Scientist: The target is a leucine-rich repeat domain-containing protein from Bacteroides: METIVDKHGVEYDIKQKVLIKASPELREEYIIHQNTEIIHPFAFMDCKKIESIVLPDKLQYIGTGSFLGCSALKHIDIPDSVLQISSNTFSGCI

The starting antibody Fv is: VH: QVQLQESGPGLVAPSQSLSITCTVSGFSLTSYGVNWVRQPPGKGLEWLGMILTGGYTFYNSALKSRLSISKDNSKSQVFLKMNSLHTDDTARYYCARDFLGSFDYWGQGTTLTVSS VL: DIVLTQSPASLSASVGETVTITCRASGNIWKALAWYQQKQGKSPQLLVYYANSLLDGVPSRFSGSGSGTQYSLKINSLQPEDFGSYYCQHYEQLPWTFGGGTKLEIK

Co-folded model of the target and the binder:
């Protein structure tokens, strides 16, 4: 698996265009890499300090439980490109 | 070196309960989730459920009312409990490390026979 | 629940042949699909994740492909050690499910 981790601790698979996992220490606002098409299941699980996540215009799929336990997340705008949002995506928000 | 090992009772009577322990080494349960899978003799694989790093659990829809998964991070152990056993629950039970929703390391499995 | 249908249920092939095993999903699984090999009496072993990413150490004669609802595992130039059962598994939405399996026998 060929992955990179950005300066905020968020891991991506560039070949598959997947956001794989975010650091639980992620806070305030995070802007997802603009080429991302898939958010992996549980990717932002227990990111309890994140308040806003900016989803890219090419995003097509938000995996199951992606924002599970994001208790500080207030709002998230789903771009028109998203074709499917899996179950339990927002369980434990707010 | 990543390893998982299941231990269970082997033989259990119908209507009783199953408890299987998965002991892991070479990785931390705070870093990886664990899945449970069973395989009846001569048959395919069936996903039973999982426990994630944060302790969230999810279960097979058909078995949900009878299953409970828990863990002890400090002991590197994951526990599978199943109530109200039937002869159809006879199978080899595996624990496996979660890898992006797939399962990259598996235990050897432990056989459960449910018989009178 | 997403149902995965594998075909064929069994096949026989000779060493050196190329075979393809298919996995059809009852709904779009967005390439969230893994393939496993299980030799008789052994635990399953992961071959492919995200439909076409080979796990490190898996021989390059294995390849995965597909998107949407249709996925395949191809084995080029079969070797004697390739016989056994093959399973697909998805992780798009809960619950995770496996296909019914394909038994590959070497002639």
């Amino acid at each position: 698996m060929e992955t990179i981790v950005d300066k905020h601790g968020v891991e991506y698979d560039i070949k598959q265009k997947v956001l794989i996992k975010a650091s639980p220490e992620l806070r305030e606002e995070y802007i997802i890499h603009q080429n991302t098409e898939i958010i992996h299941p549980f990717a932002f699980m227990d990111c309890k300090k994140i308040e806003s996540i900016v989803l890219p215009d090419k995003l097509q799929y938000i995996g199951t439980g992606s924002f599970l336990g994001c208790s500080a997340l207030k709002h998230i705008d789903i771009p028109d490109s998203v074709l499917q949002i899996s179950s339990n995506t927002f369980s434990g928000c707010i | 070196q990543v390893q998982l090992q299941e231990s269970g009772p082997g033989l259990v009577a119908p209507s009783q309960s199953l408890s299987i322990t998965c002991t892991v080494s070479g990785f931390s349960l705070t870093s990886y989730g664990v899945n449970w899978v069973r395989q009846p003799p001569g048959k395919g694989l069936e996903w039973l459920g999982m426990i994630l790093t944060g302790g969230y659990t999810f279960y097979n829809s058909a078995l949900k009312s009878r299953l409970s998964i828990s863990k002890d991070n400090s002991k590197s152990q994951v526990f599978l409990k199943m109530n109200s056993l039937h002869t159809d629950d006879t199978a080899r039970y595996y624990c496996a490390r979660d890898f992006l929703g797939s399962f990259d390391y598996w235990g050897q499995g432990t056989t459960l026979t449910v018989s009178s | 629940d997403i149902v995965l249908t594998q075909s064929p249920a069994s096949l026989s092939a000779s060493v050196g042949e190329t075979v393809t095993i298919t996995c059809r999903a009852s709904g779009n699984i967005w390439k969230a699909l893994a393939w496993y090999q299980q030799k008789q009496g052994k635990s399953p072993q992961l071959l492919v994740y995200y439909a076409n990413s080979l796990l490190d150490g898996v021989p390059s004669r294995f390849s995965g492909s597909g998107s949407g609802t249709q996925y395949s595992l191809k084995i080029n130039s079969l070797q004697p050690e390739d016989f056994g059962s093959y399973y697909c598994q998805h992780y798009e939405q809960l619950p995770w499910t496996f296909g019914g399996g394909t038994k590959l026998e070497i002639k």

Colleague: Every structure and binding change here is a computed prediction, not a measurement.

Scientist: Numbering each chain sequentially, with VH or VL marking antibody residues, can VL S53→D with VL E92→D out-bind the start?

Colleague: Yes, it is predicted to, and both carry forward. The start has no reliable pose. Now VL D92 packs against and hydrogen-bonds to target Y61, while VL D53 rests on target M1, near the like-charged D13. Which mutation helps is unclear.

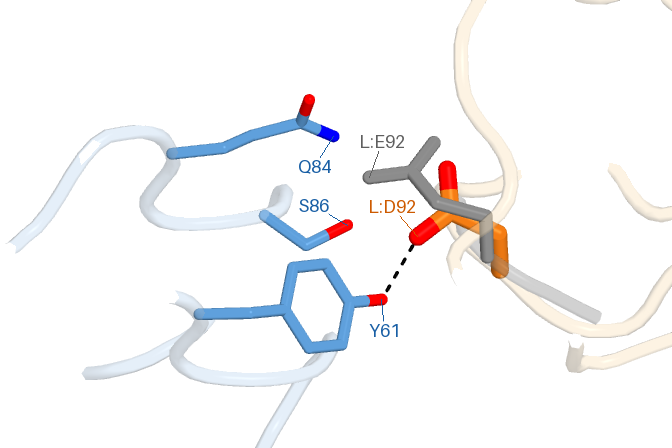
VL E92→D, old side chain gray and new orange, with target Y61, Q84 and S86 in blue. Each close-up shows one of several predicted models, with close polar atoms joined by dashes; some don't hold up in repeat predictions, and the text doesn't count them.

Scientist: Is binding enhanced by VH F58→I, VL N28→P and VL L94→E?

Colleague: No, predicted binding is greatly diminished, and no convincing pose remains. VH F58 lay against target F42, L68 and N88, while the other two only grazed the surface. Losing that ring may matter, but so may the new proline or charge.

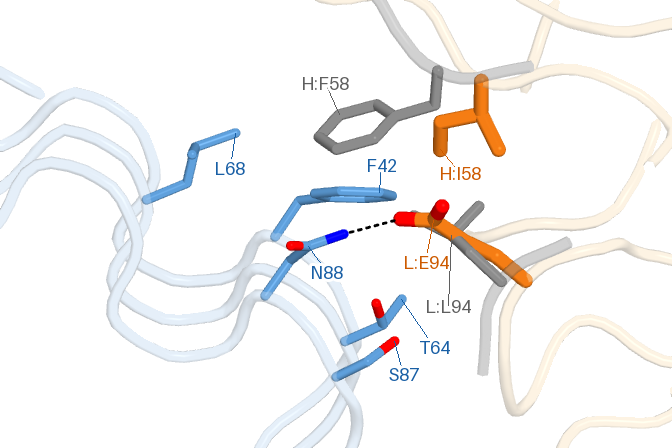
VH F58→I and VL L94→E with target F42, T64, L68, S87 and N88.

Scientist: What do VH L100→R and VH G101→A do to complex formation?

Colleague: It is predicted to be favoured, so both stay. The arginine keeps leucine's packing on target I20 and adds a salt bridge to target E11, suiting a long side chain with a charged tip. VH 101 makes no steady contact either way, so arginine is the likelier contributor, though it isn't tested alone.

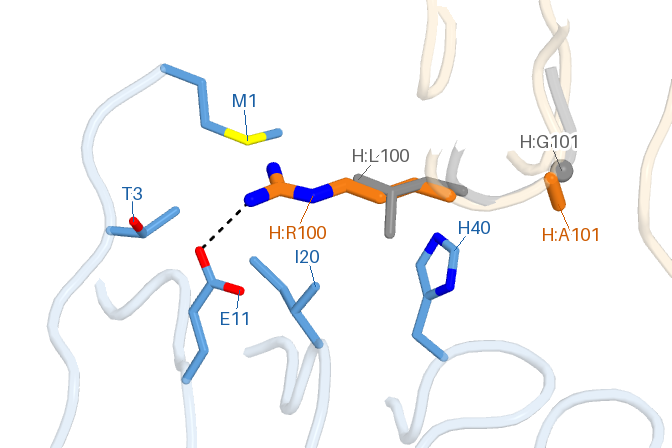
VH L100→R and VH G101→A with target E11, I20 and H40.

Scientist: Does combining VH M50→R, VL D53→L and VL L94→H improve, impair or maintain binding?

Colleague: It likely impairs it severely. The pose becomes uncertain, where previously VH M50 packed on target F42, VL D53 hydrogen-bonded to target Q16, and VL L94 had a backbone hydrogen bond with target S87. A charge beside the nonpolar F42 is one possible cause.

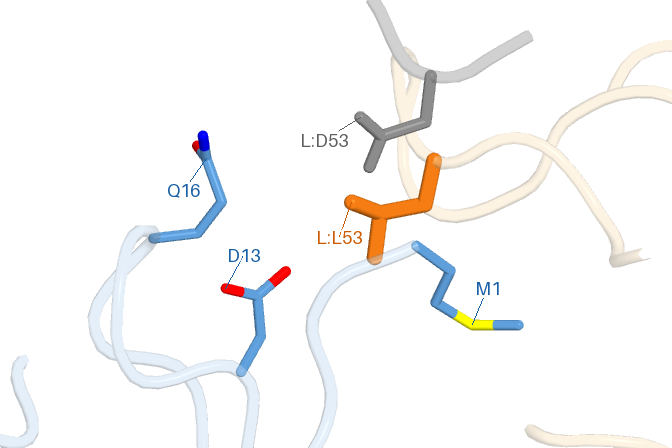
VL D53→L with target M1, D13 and Q16.

Scientist: How does VH G54→N with VL L94→H compare with the best design so far?

Colleague: It probably underperforms by a wide margin. VH N54 gains packing and a hydrogen bond with target D46, but VH Y56 loses both, along with its contact to target M45. VL H94 also loses the backbone bond with target S87. The new bond seems to come at the expense of existing ones.

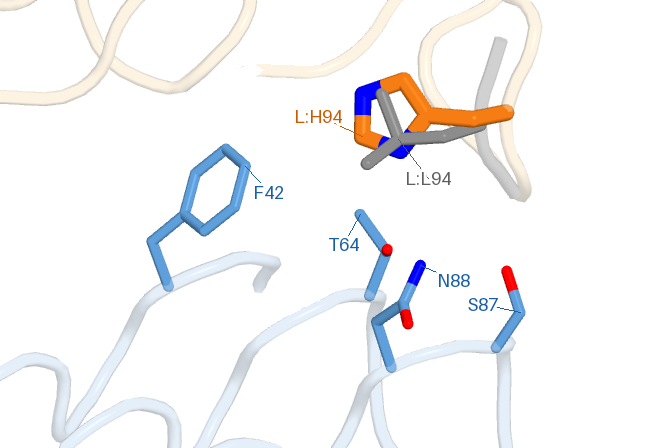
VL L94→H with target F42, T64, S87 and N88.

Scientist: Can VL D92→T with VL L94→N out-bind the best design so far?

Colleague: No, it is predicted to fall short. Threonine still packs on target Y61, but trades aspartate's hydrogen bonds to Y61 and S86 for backbone bonds with Y61 and T64. VL N94 has no lasting contact. Either mutation could be responsible.

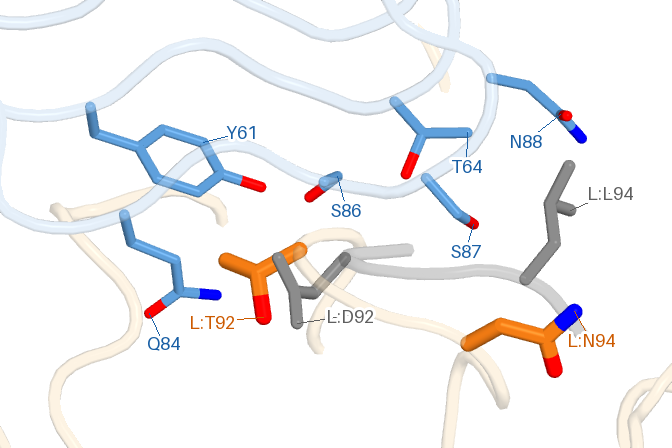
VL D92→T and VL L94→N with target Y61, T64, S86 and S87.

Scientist: What is the prediction for complex formation with VL A32→L?

Colleague: It is predicted to be strongly favoured, and the mutation is kept. Alanine made no steady contact, whereas leucine reaches the rings of target P41 and Y61, plausibly filling a nonpolar gap. VL D92 and VL L94 also gain contacts with target T64.

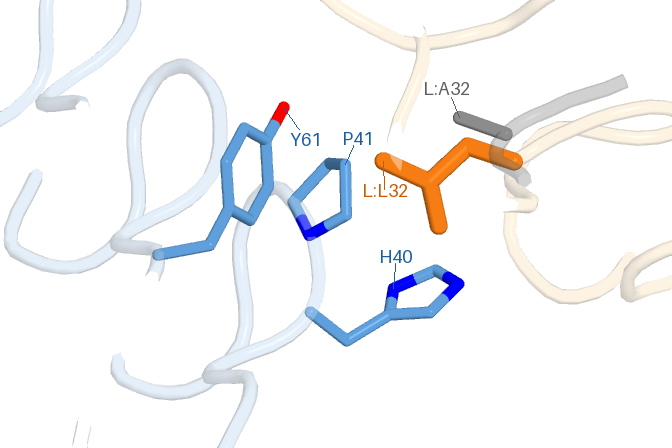
VL A32→L with target H40, P41 and Y61.

Scientist: Would VL W96→F improve, impair or maintain binding?

Colleague: It likely impairs it. Tryptophan packs against target F42, which the smaller ring only brushes, so reach seems to matter as well as aromatic character. Those recent contacts with target T64 go too.

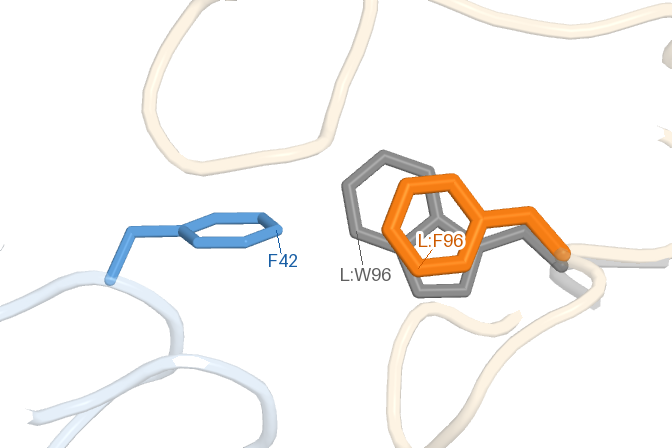
VL W96→F with target F42.

Scientist: How does VL D53→S measure up?

Colleague: It probably matches the best design so far, which stays unchanged. Serine keeps the packing on target M1, giving up a hydrogen bond to target Q16 while removing a negative charge near target D13. The effects may cancel.

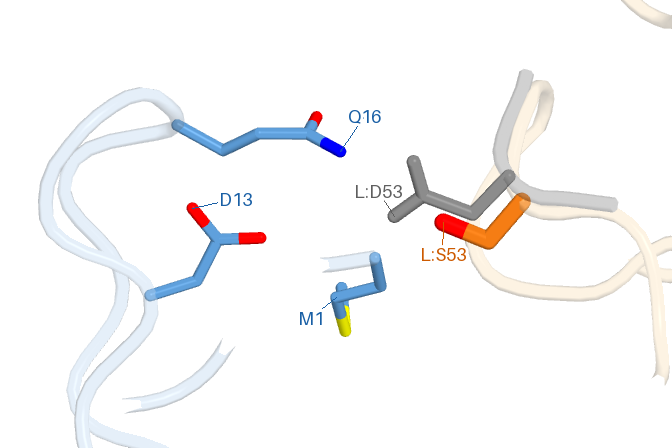
VL D53→S with target M1, D13 and Q16.

Scientist: Can a candidate with VL D53→S, VL L55→A and VL D92→E out-bind the best design so far?

Colleague: Yes, in the prediction it can, and all three carry forward. The longer glutamate keeps the hydrogen bonds to target Y61, Q84 and S86 and the backbone bond with T64, adding backbone bonds with Y61 and S86. Serine alone was neutral and VL 55 has no steady contact, which points to glutamate without excluding indirect effects.

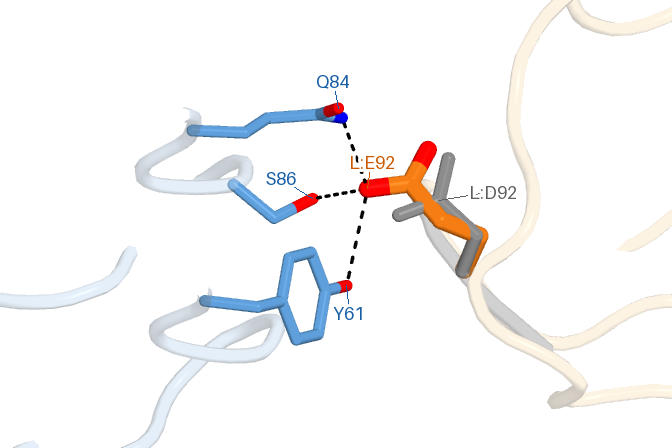
VL D92→E with target Y61, Q84 and S86.

Scientist: Do VH F58→Y and VL E92→T enhance binding?

Colleague: No, it is expected to be diminished. VH Y58 keeps target F42 but loses L68, and VL T92 retains only packing and a backbone bond with target Y61. Threonine may be too short to replace the carboxylate, although the two effects can't be separated.

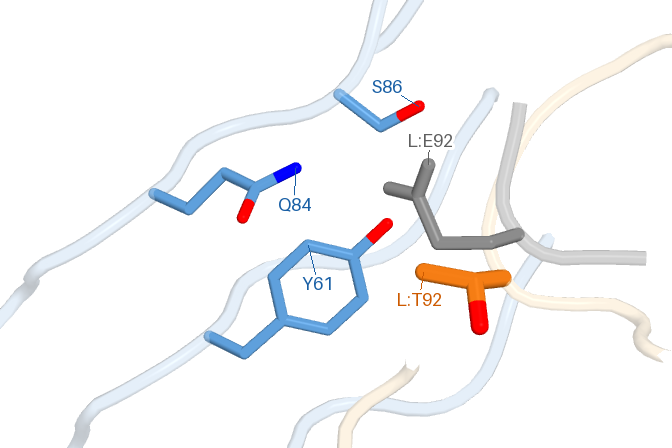
VL E92→T with target Y61, Q84 and S86.

Scientist: How does complex formation respond to VL W30→L and VL Q93→E?

Colleague: It is predicted to be strongly disfavoured. Tryptophan spanned target Q60, Y61, L83 and Q84, hydrogen-bonding to Q84; leucine merely packs on Y61 and Q84. VL L32 and VL E92 also lose contacts. VL E93 settles against target S86, and its share in the result is unknown.

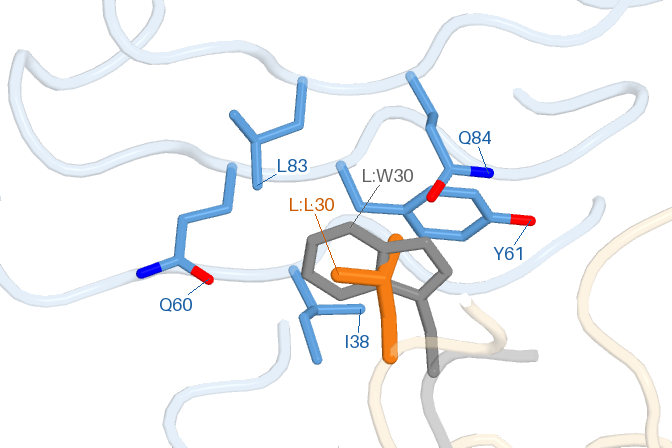
VL W30→L with target Q60, Y61, L83 and Q84.

Scientist: What is your estimate for VH L52→F, VL L32→I and VL S53→G?

Colleague: They likely impair binding greatly. VH F52 still meets target F42 and M45, and VL I32 adds target H40 to P41 and Y61. However, VL G53 loses target M1, VH M50 loses target F42, and VH R100 loses target I20. The altered shapes may shift the fit, but the contacts single out no culprit.

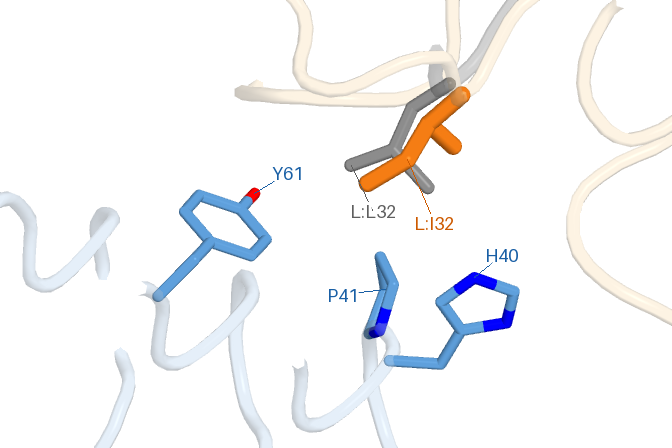
VL L32→I with target H40, P41 and Y61.

Scientist: How does VL N52→L fare against the best design so far?

Colleague: It probably matches it, and isn't kept. Both side chains only skim target Q16. VL K31 loses its hydrogen bond to that residue, apparently at little cost.

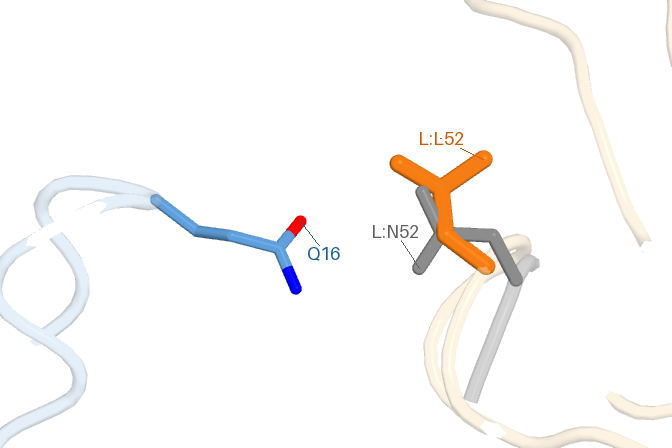
VL N52→L with target Q16.

Scientist: Can VL W30→Y out-bind the best design so far?

Colleague: No, its modelled binding falls short. Tyrosine covers target Y61, L83 and Q84, but misses Q60 and the hydrogen bond to Q84. VL L32 and VL E92 lose the same contacts as with leucine here, suggesting that the broad indole also helps seat its neighbours.

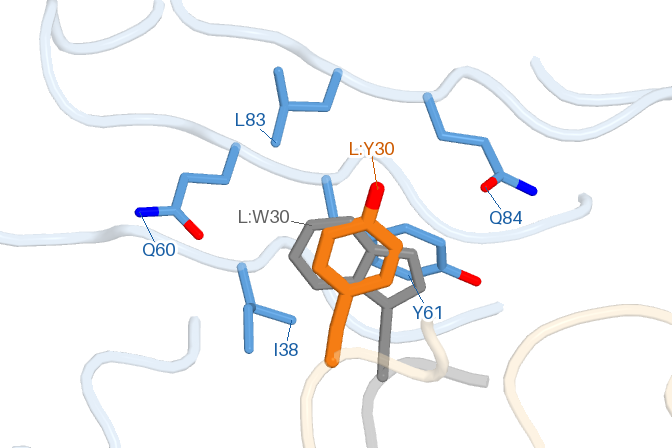
VL W30→Y with target Q60, Y61, L83 and Q84.

Scientist: Which candidate is best overall?

Colleague: The tenth, which has a confidently modelled interface and is predicted to bind far better than the start: VH: QVQLQESGPGLVAPSQSLSITCTVSGFSLTSYGVNWVRQPPGKGLEWLGMILTGGYTFYNSALKSRLSISKDNSKSQVFLKMNSLHTDDTARYYCARDFRASFDYWGQGTTLTVSS VL: DIVLTQSPASLSASVGETVTITCRASGNIWKLLAWYQQKQGKSPQLLVYYANSLADGVPSRFSGSGSGTQYSLKINSLQPEDFGSYYCQHYEQLPWTFGGGTKLEIK

It carries VH L100→R, VH G101→A, VL A32→L and VL L55→A. Both mutations from the first candidate have reverted.

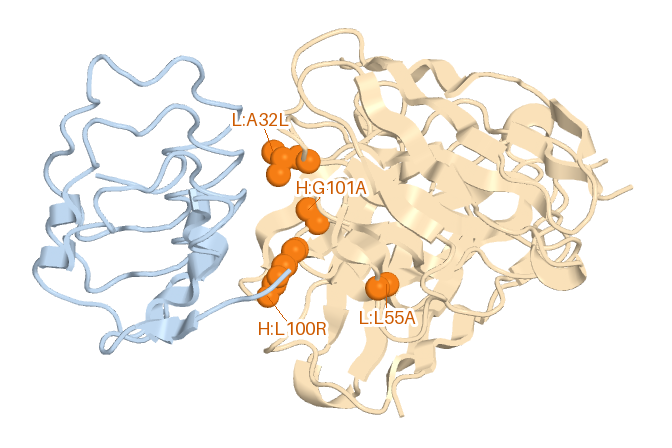
The final complex, target pale blue and binder pale orange, with side chains that differ from the start as orange spheres.

Scientist: So what does this target want from a binder?

Colleague: Around target Y61, the predictions favour tryptophan at VL 30, leucine at VL 32 and an acidic hydrogen-bonding residue, probably glutamate, at VL 92. Around target F42, M45 and L68, they favour large nonpolar or aromatic side chains: VL W96, VH M50, VH L52, VH Y56 and VH F58. Arginine at VH 100 suits target E11 and I20. Single mutations directly support the choices at VL 30, 32 and 96; the rest is inferred from combinations and contacts.

The predictions argue against shrinking either tryptophan and, less certainly, against threonine at VL 92, polar or charged replacements for VL L94, and displacing VH Y56 from target D46. Extra contacts with target H40 appear in several poorer candidates, so a new contact is best weighed against those lost elsewhere.